Interviewer: The target is a Nudix hydrolase domain-containing protein from Pseudomonadota.

Target sequence: MSVDKACPVVLRRREILEILAFEHPLAGLQLVKGSVEPGEPTDVAAARELFEEAGIQGTAVRALGTWRAPATGHLWAFHECHVAQPLPETWVHHAEDDGGHEFRFFWHPLMSEPGAAWHQLFKDALGFIRLSLATPD

Starting minibinder: MKNELYFVRYTENGETFRAFVLVDENGKIVSIESTQPEAEKAKGMNFEDFLKSLGIDYVATSASEIEELIDKR

A model of the two together, with the target as the first chain:
Amino acid sequence: MSVDKACPVVLRRREILEILAFEHPLAGLQLVKGSVEPGEPTDVAAARELFEEAGIQGTAVRALGTWRAPATGHLWAFHECHVAQPLPETWVHHAEDDGGHEFRFFWHPLMSEPGAAWHQLFKDALGFIRLSLATPD
Amino acid sequence: MKNELYFVRYTENGETFRAFVLVDENGKIVSIESTQPEAEKAKGMNFEDFLKSLGIDYVATSASEIEELIDKR
Repeated sequence: MSVDKACPVVLRRREILEILAFEHPLAGLQLVKGSVEPGEPTDVAAARELFEEAGIQGTAVRALGTWRAPATGHLWAFHECHVAQPLPETWVHHAEDDGGHEFRFFWHPLMSEPGAAWHQLFKDALGFIRLSLATPD
Repeated sequence: MKNELYFVRYTENGETFRAFVLVDENGKIVSIESTQPEAEKAKGMNFEDFLKSLGIDYVATSASEIEELIDKR
């Protein structure tokens, strides 16, 4: 059983815990994720996809588990990633590998229900992340 | 015959909104989940008429294109 996708989870604490998310201009609000390459460790894939999709350097520091996405049957590996420098409240990154789309990054309060404009696949993924973070071990 | 989901990104009065719009086989909006506060009033409208009411300040993405964009990543 191989992992299909890696999802880097970037957290920050302000008054509440927040998770990095973005808007795909054609497909709604999402989380960073991408295909694991043959032979690639999933923690490496998570950091690589974070750089490719968000333009930021991060390091995977904790495995959060795997989740089978109901809509696609793909197996996703989630990794909490730390970023050494402070990040802006929002930014735009040009994601060249996905046909040249402009991803707009923002911070979502982790415990808030994802609202309108979130694609359902990522509402479900966020649910898994919350569960994983609430039950360490 | 089944409903089809669209993503619509649109601008009204200088503000940008995002919605997932579920459309039935007859082209009627069955549900709309939008960041725009009063968008629920679009429920029951013809989808093409809804888009025309937005003028040129929108992008609409079909369910199959959305799946392709996501799966490609």

Designer: Every structure and outcome here is a prediction, untested by experiment.

Interviewer: The first step mutates the binder's phenylalanine 7 to leucine, arginine 18 to serine and arginine 73 to proline. What do the originals touch?

Designer: On the target, Phe7 covers Leu26, Ala27 and Gly28, Arg18 pairs with Glu23, and Arg73 makes several hydrogen bonds and a salt bridge to Glu53. Predicted affinity is far lower, with no reliable placement, so the start remains our template. Proline cannot reproduce arginine's bonding, though any of the three could be responsible.

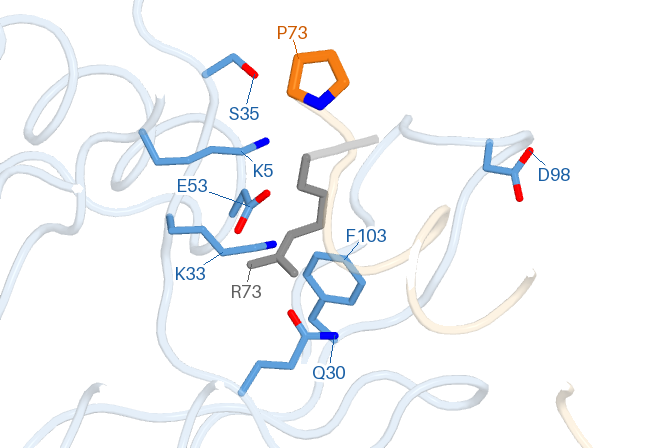
Arginine 73 to proline near the target's Gln30, Lys33 and Glu53, with old side chain gray, new orange and target blue. Only one of the repeated predictions is pictured each time, with dashes for its possible hydrogen bonds; some don't hold up in repeat predictions, and the text doesn't count them.

Interviewer: What about arginine 18 to histidine with glutamate 33 to methionine?

Designer: The originals form salt bridges to the target's Glu23 and Lys123, respectively. The variant underperforms in silico. His18 hydrogen-bonds to Glu23 and Met33 keeps contact with the target's Ala116, but both bridges go, apparently without enough compensation.

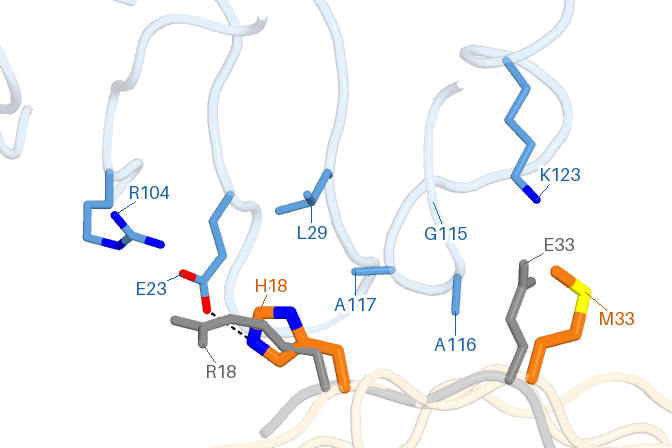
Arginine 18 to histidine and glutamate 33 to methionine, near target Glu23 and Lys123.

Interviewer: And phenylalanine 7 to histidine with threonine 61 to phenylalanine?

Designer: Both originals touch the target's Leu26, and Thr61 hydrogen-bonds to its backbone. The modelled interface deteriorates sharply, leaving the pose uncertain. Histidine may be too polar here, and phenylalanine lacks threonine's hydroxyl.

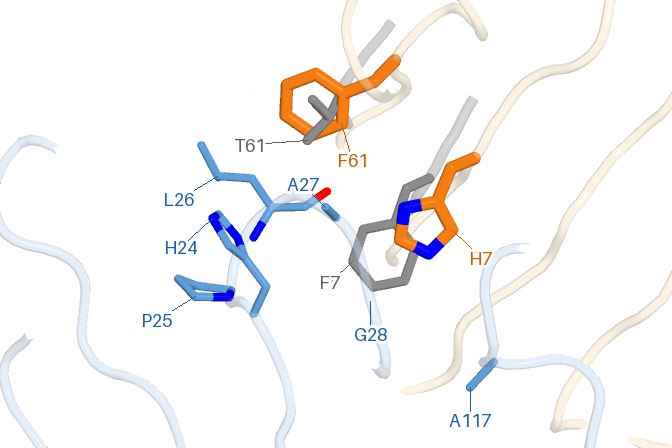
Phenylalanine 7 to histidine and threonine 61 to phenylalanine, around target Leu26.

Interviewer: Next come phenylalanine 20 to tyrosine, valine 59 to leucine and leucine 69 to methionine.

Designer: Phe20 lies against the target's Ala117, Trp118 and His119. Val59 grazes its Leu26, while Leu69 touches both that and His24. This ranks lower. Tyr20 adds a hydrogen bond to the target's Ala27 backbone and Leu59 packs against Leu26, but Met69 loses His24, which may outweigh those gains.

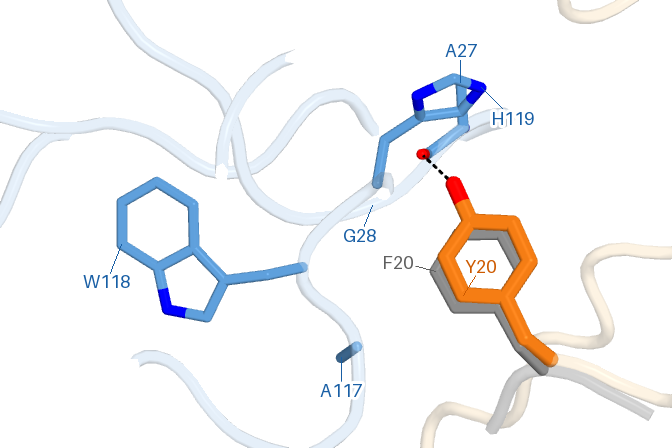
Phenylalanine 20 to tyrosine, beside target Ala27 and Trp118.

Interviewer: Serine 34 to alanine, valine 59 to isoleucine and glutamate 65 to lysine?

Designer: Ser34 and Val59 just brush the target's Ala116 and Leu26, and Glu65 has no stable contact. Predicted affinity is higher, making this the template. Ala34 changes little, Ile59 rests on Leu26, and Lys65 pairs with the target's Asp98, which the binder's Leu69 and Glu68 now also approach. Fuller packing and the complementary charge probably help.

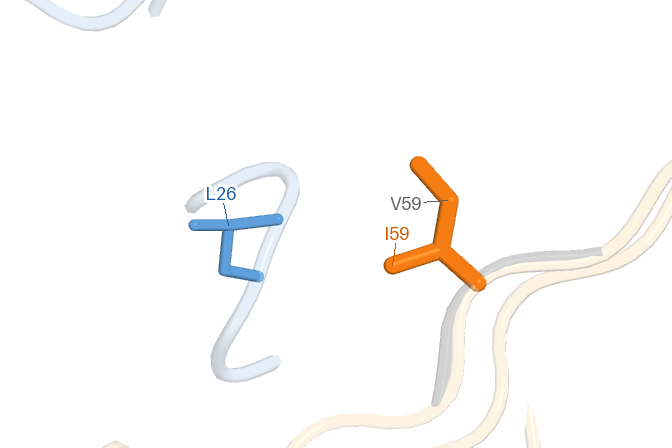
Valine 59 to isoleucine, beside target Leu26.

Interviewer: How about phenylalanine 7 to leucine, threonine 61 to valine and leucine 69 to phenylalanine?

Designer: All three originals meet the target's Leu26 loop. The combination is predicted to weaken binding greatly and gives no trustworthy pose. Valine resembles threonine in shape but cannot make its hydrogen bond, and the other swaps may upset the fit.

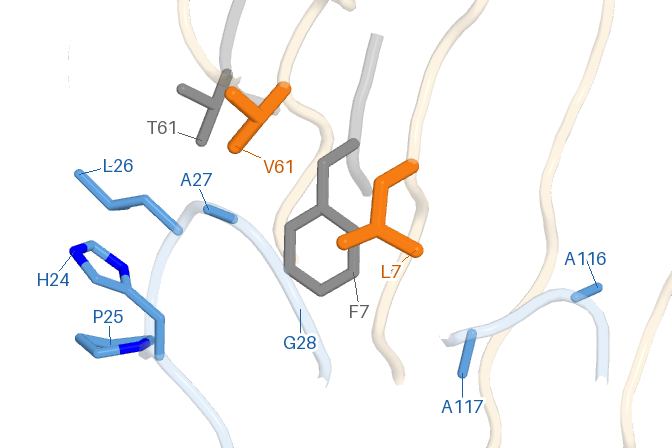
Phenylalanine 7 to leucine and threonine 61 to valine, around target Leu26 and Ala27.

Interviewer: Glutamate 33 to tyrosine, aspartate 71 to asparagine and lysine 72 to asparagine?

Designer: Glu33 and Lys72 pair with the target's Lys123 and Asp98, and Asp71 makes a backbone hydrogen bond with its Lys5. The result ranks far lower, its placement unresolved. Removing three charges may cost too much, or tyrosine may be too bulky.

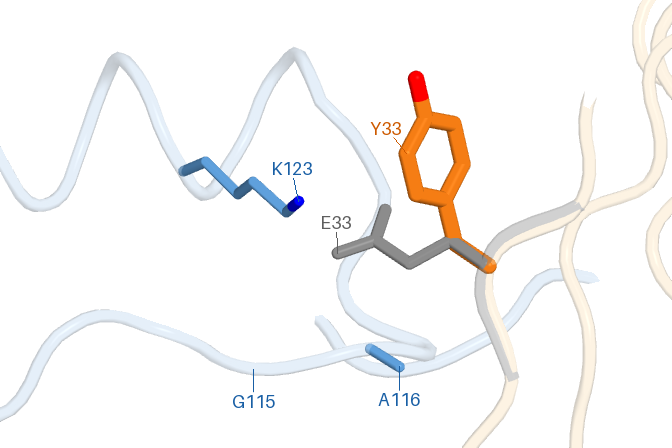
Glutamate 33 to tyrosine, overlaid on the earlier pose near target Ala116 and Lys123.

Interviewer: What happens with threonine 61 to phenylalanine and arginine 73 to tyrosine?

Designer: Thr61 holds the target's Leu26 backbone, and Arg73 bonds to its Gln30, Leu31 and Glu53. Predicted affinity is much lower, and no convincing complex emerges. Rigid rings probably cannot recreate those polar interactions.

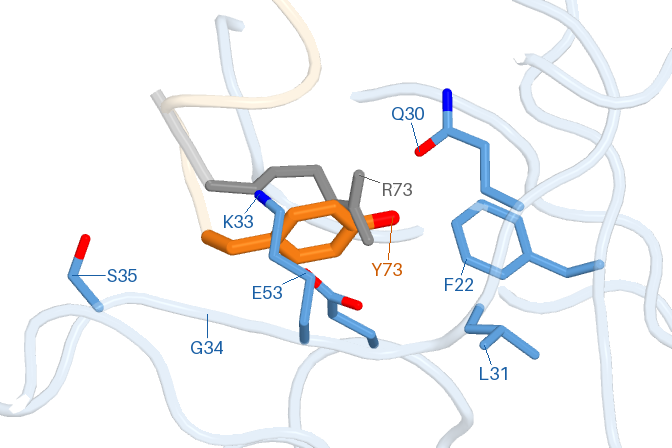
Arginine 73 to tyrosine, overlaid on the earlier pose near target Gln30 and Glu53.

Interviewer: Then tyrosine 10 to tryptophan, arginine 18 to methionine and glutamate 33 to alanine?

Designer: Tyr10 has no lasting contact, while Arg18 and Glu33 bridge to the target's Glu23 and Lys123. This outperforms the template in silico and replaces it. Trp10 stays off the interface, Ala33 still touches the target's Ala116, and Met18 now reaches its Leu29. The same two bridges vanish as in the second step, so they look dispensable, perhaps when nonpolar packing makes up for them.

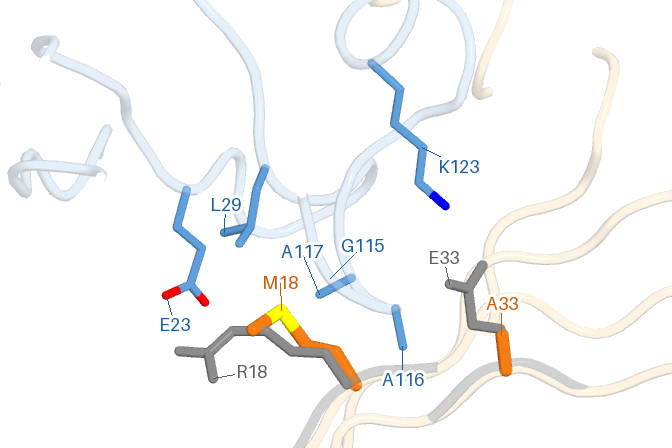
Arginine 18 to methionine and glutamate 33 to alanine, near target Leu29 and Ala116.

Interviewer: Arginine 9 to lysine, alanine 34 to valine and isoleucine 66 to leucine?

Designer: Arg9 pairs with the target's Glu23. Ala34 skims its Ala116, and Ile66 its Leu26, Ala27 and His119. The modelled interface deteriorates severely, with no dependable pose. Lysine's shorter reach or crowding from the other two might explain it.

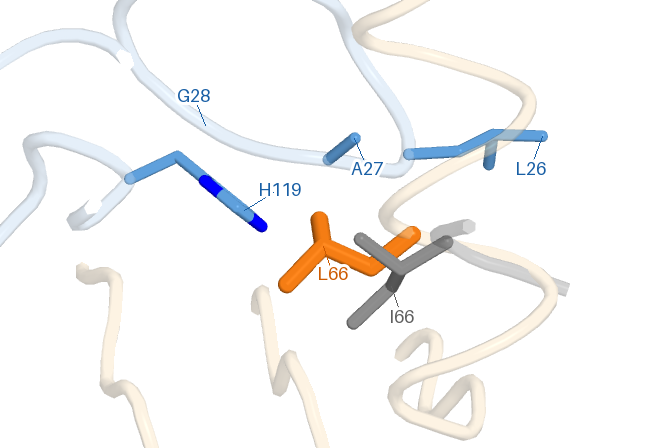
Isoleucine 66 to leucine, overlaid on the earlier pose near target Ala27 and His119.

Interviewer: And alanine 33 to threonine, leucine 69 to methionine and arginine 73 to isoleucine?

Designer: On the target, Ala33 touches Ala116, Leu69 spans His24, Leu26 and Asp98, and Arg73 pairs with Glu53. It underperforms badly in silico and cannot be placed reliably. Isoleucine offers neither charge nor side-chain hydrogen bonds, a plausible cause.

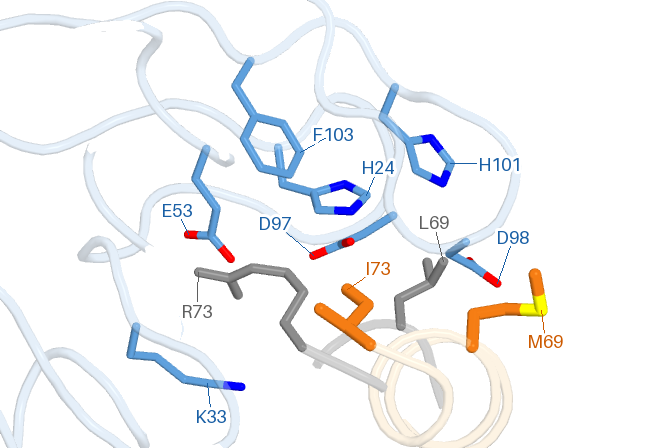
Arginine 73 to isoleucine and leucine 69 to methionine, overlaid on the earlier pose near target Glu53 and His24.

Interviewer: Glutamate 40 to leucine with isoleucine 66 to leucine?

Designer: Glu40 has no steady partner, and Ile66 touches the target only lightly. Predicted affinity is far lower, and the pose is doubtful. Contacts don't explain this, though Leu66 features in two large drops, so shape there may matter.

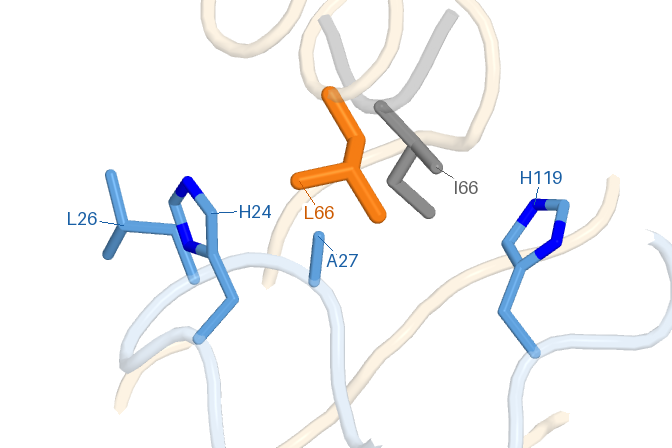
Isoleucine 66 to leucine, overlaid on the earlier pose near target Leu26 and His119.

Interviewer: Phenylalanine 20 to tryptophan, glutamate 68 to lysine and leucine 69 to isoleucine?

Designer: Phe20 covers the target's Ala117 through His119. Glu68 sits near its like-charged Asp98, which Leu69 touches. This ranks much lower. Trp20 gains hydrogen bonds to the target's backbone but loses Trp118, Lys68 finds no partner, and Ile69 loses Asp98. The binder's Ala33 and Arg73 also shed contacts, suggesting a shifted fit.

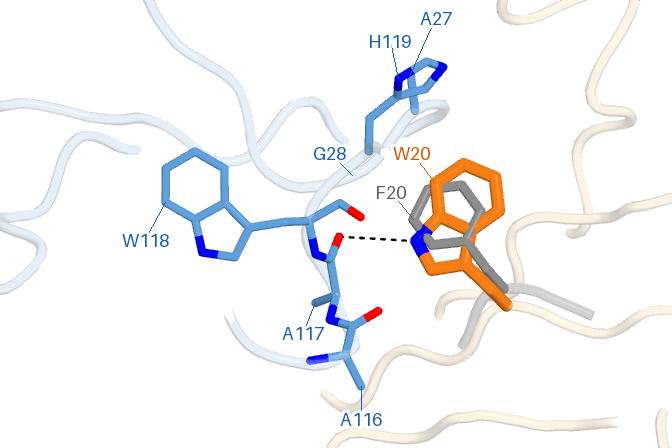
Phenylalanine 20 to tryptophan, near target Ala116, Ala117 and Trp118.

Interviewer: What of glutamate 15 to lysine and alanine 63 to glutamate?

Designer: Neither original has a stable target contact. The pair is predicted to strengthen binding and becomes the template. The replacements have no stable contacts either, so the gain is unexplained.

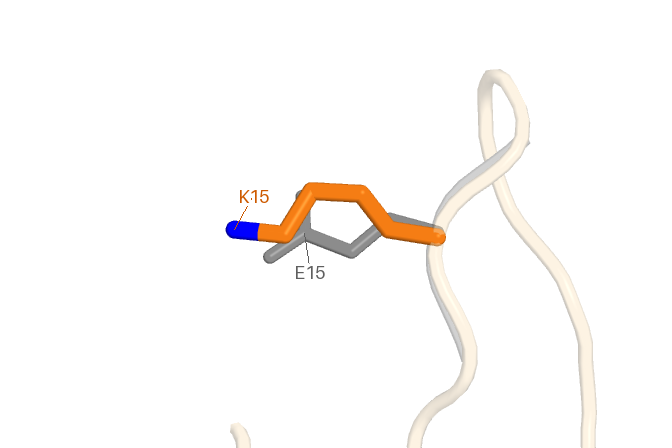
Glutamate 15 to lysine, with no target residue close enough to draw.

Interviewer: Phenylalanine 20 to methionine, alanine 34 to arginine and isoleucine 70 to leucine?

Designer: Phe20 and Ile70 flank the target's His119, Ile70 also meets its Phe122, and Ala34 grazes its Ala116. The modelled interface deteriorates greatly, without a credible pose. Losing the flat ring or adding arginine's bulk could disrupt this patch.

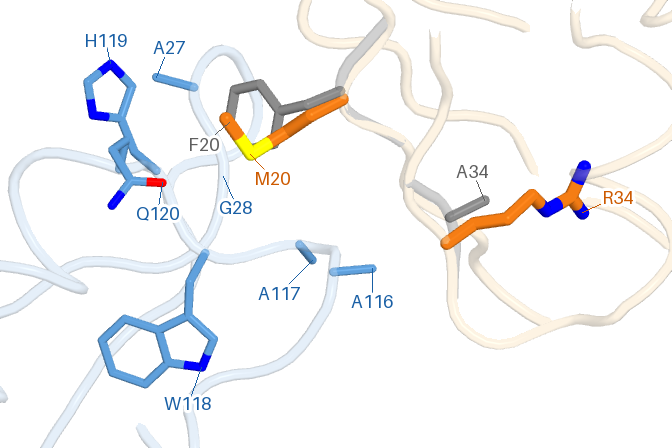
Phenylalanine 20 to methionine and alanine 34 to arginine, overlaid on the earlier pose near target Ala116 and His119.

Interviewer: Methionine 18 to arginine, leucine 69 to lysine and arginine 73 to tyrosine?

Designer: The originals contact the target's Leu29, Leu26 and Glu53, respectively, among others. Predicted affinity is drastically lower, with placement uncertain. Charges replace two nonpolar side chains and the Glu53 partner disappears, any of which could hurt.

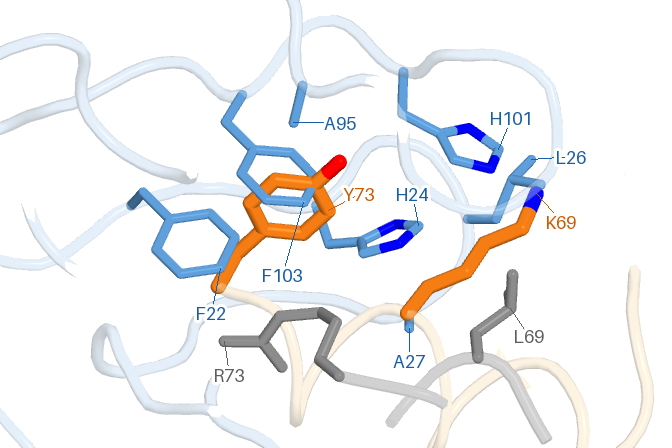
Arginine 73 to tyrosine and leucine 69 to lysine, overlaid on the earlier pose near target Phe22 and Leu26.

Interviewer: Which design comes out on top?

Designer: The template carrying steps five, nine and fourteen ranks far higher than the start, with a confidently predicted interface: MKNELYFVRWTENGKTFMAFVLVDENGKIVSIAATQPEAEKAKGMNFEDFLKSLGIDYIATSESKIEELIDKR

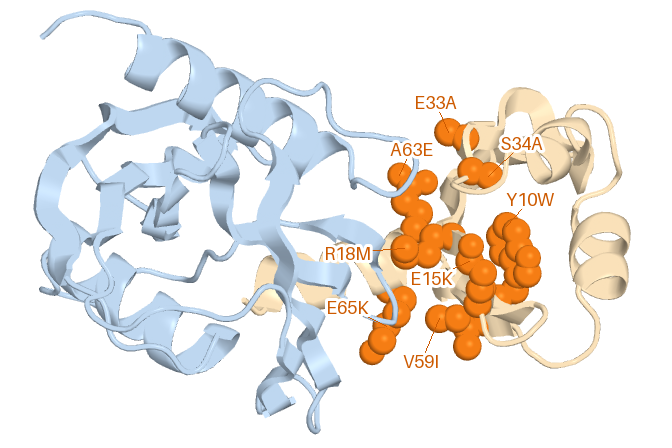
The final complex, target pale blue and binder pale orange, with changed side chains as orange spheres.

Interviewer: So what does this target want?

Designer: The predictions favor Arg73 reaching the target's Glu53, Gln30 and Leu31 backbone. Around the target's Leu26, they favor nonpolar Phe7, Ile59 and Leu69, plus Thr61's hydroxyl. Its stretch from Ala116 to Phe122 suits Phe20, Ile70 and small residues at 33 and 34. Met18 packs against its Leu29, while Arg9 and Lys65 complement its Glu23 and Asp98.

Every variant altering binder position 7, 20, 61, 66, 69 or 73 ranks lower, even with conservative swaps or added hydrogen bonds. Those changes are best avoided, though mutations always come in groups here, so individual credit remains an inference.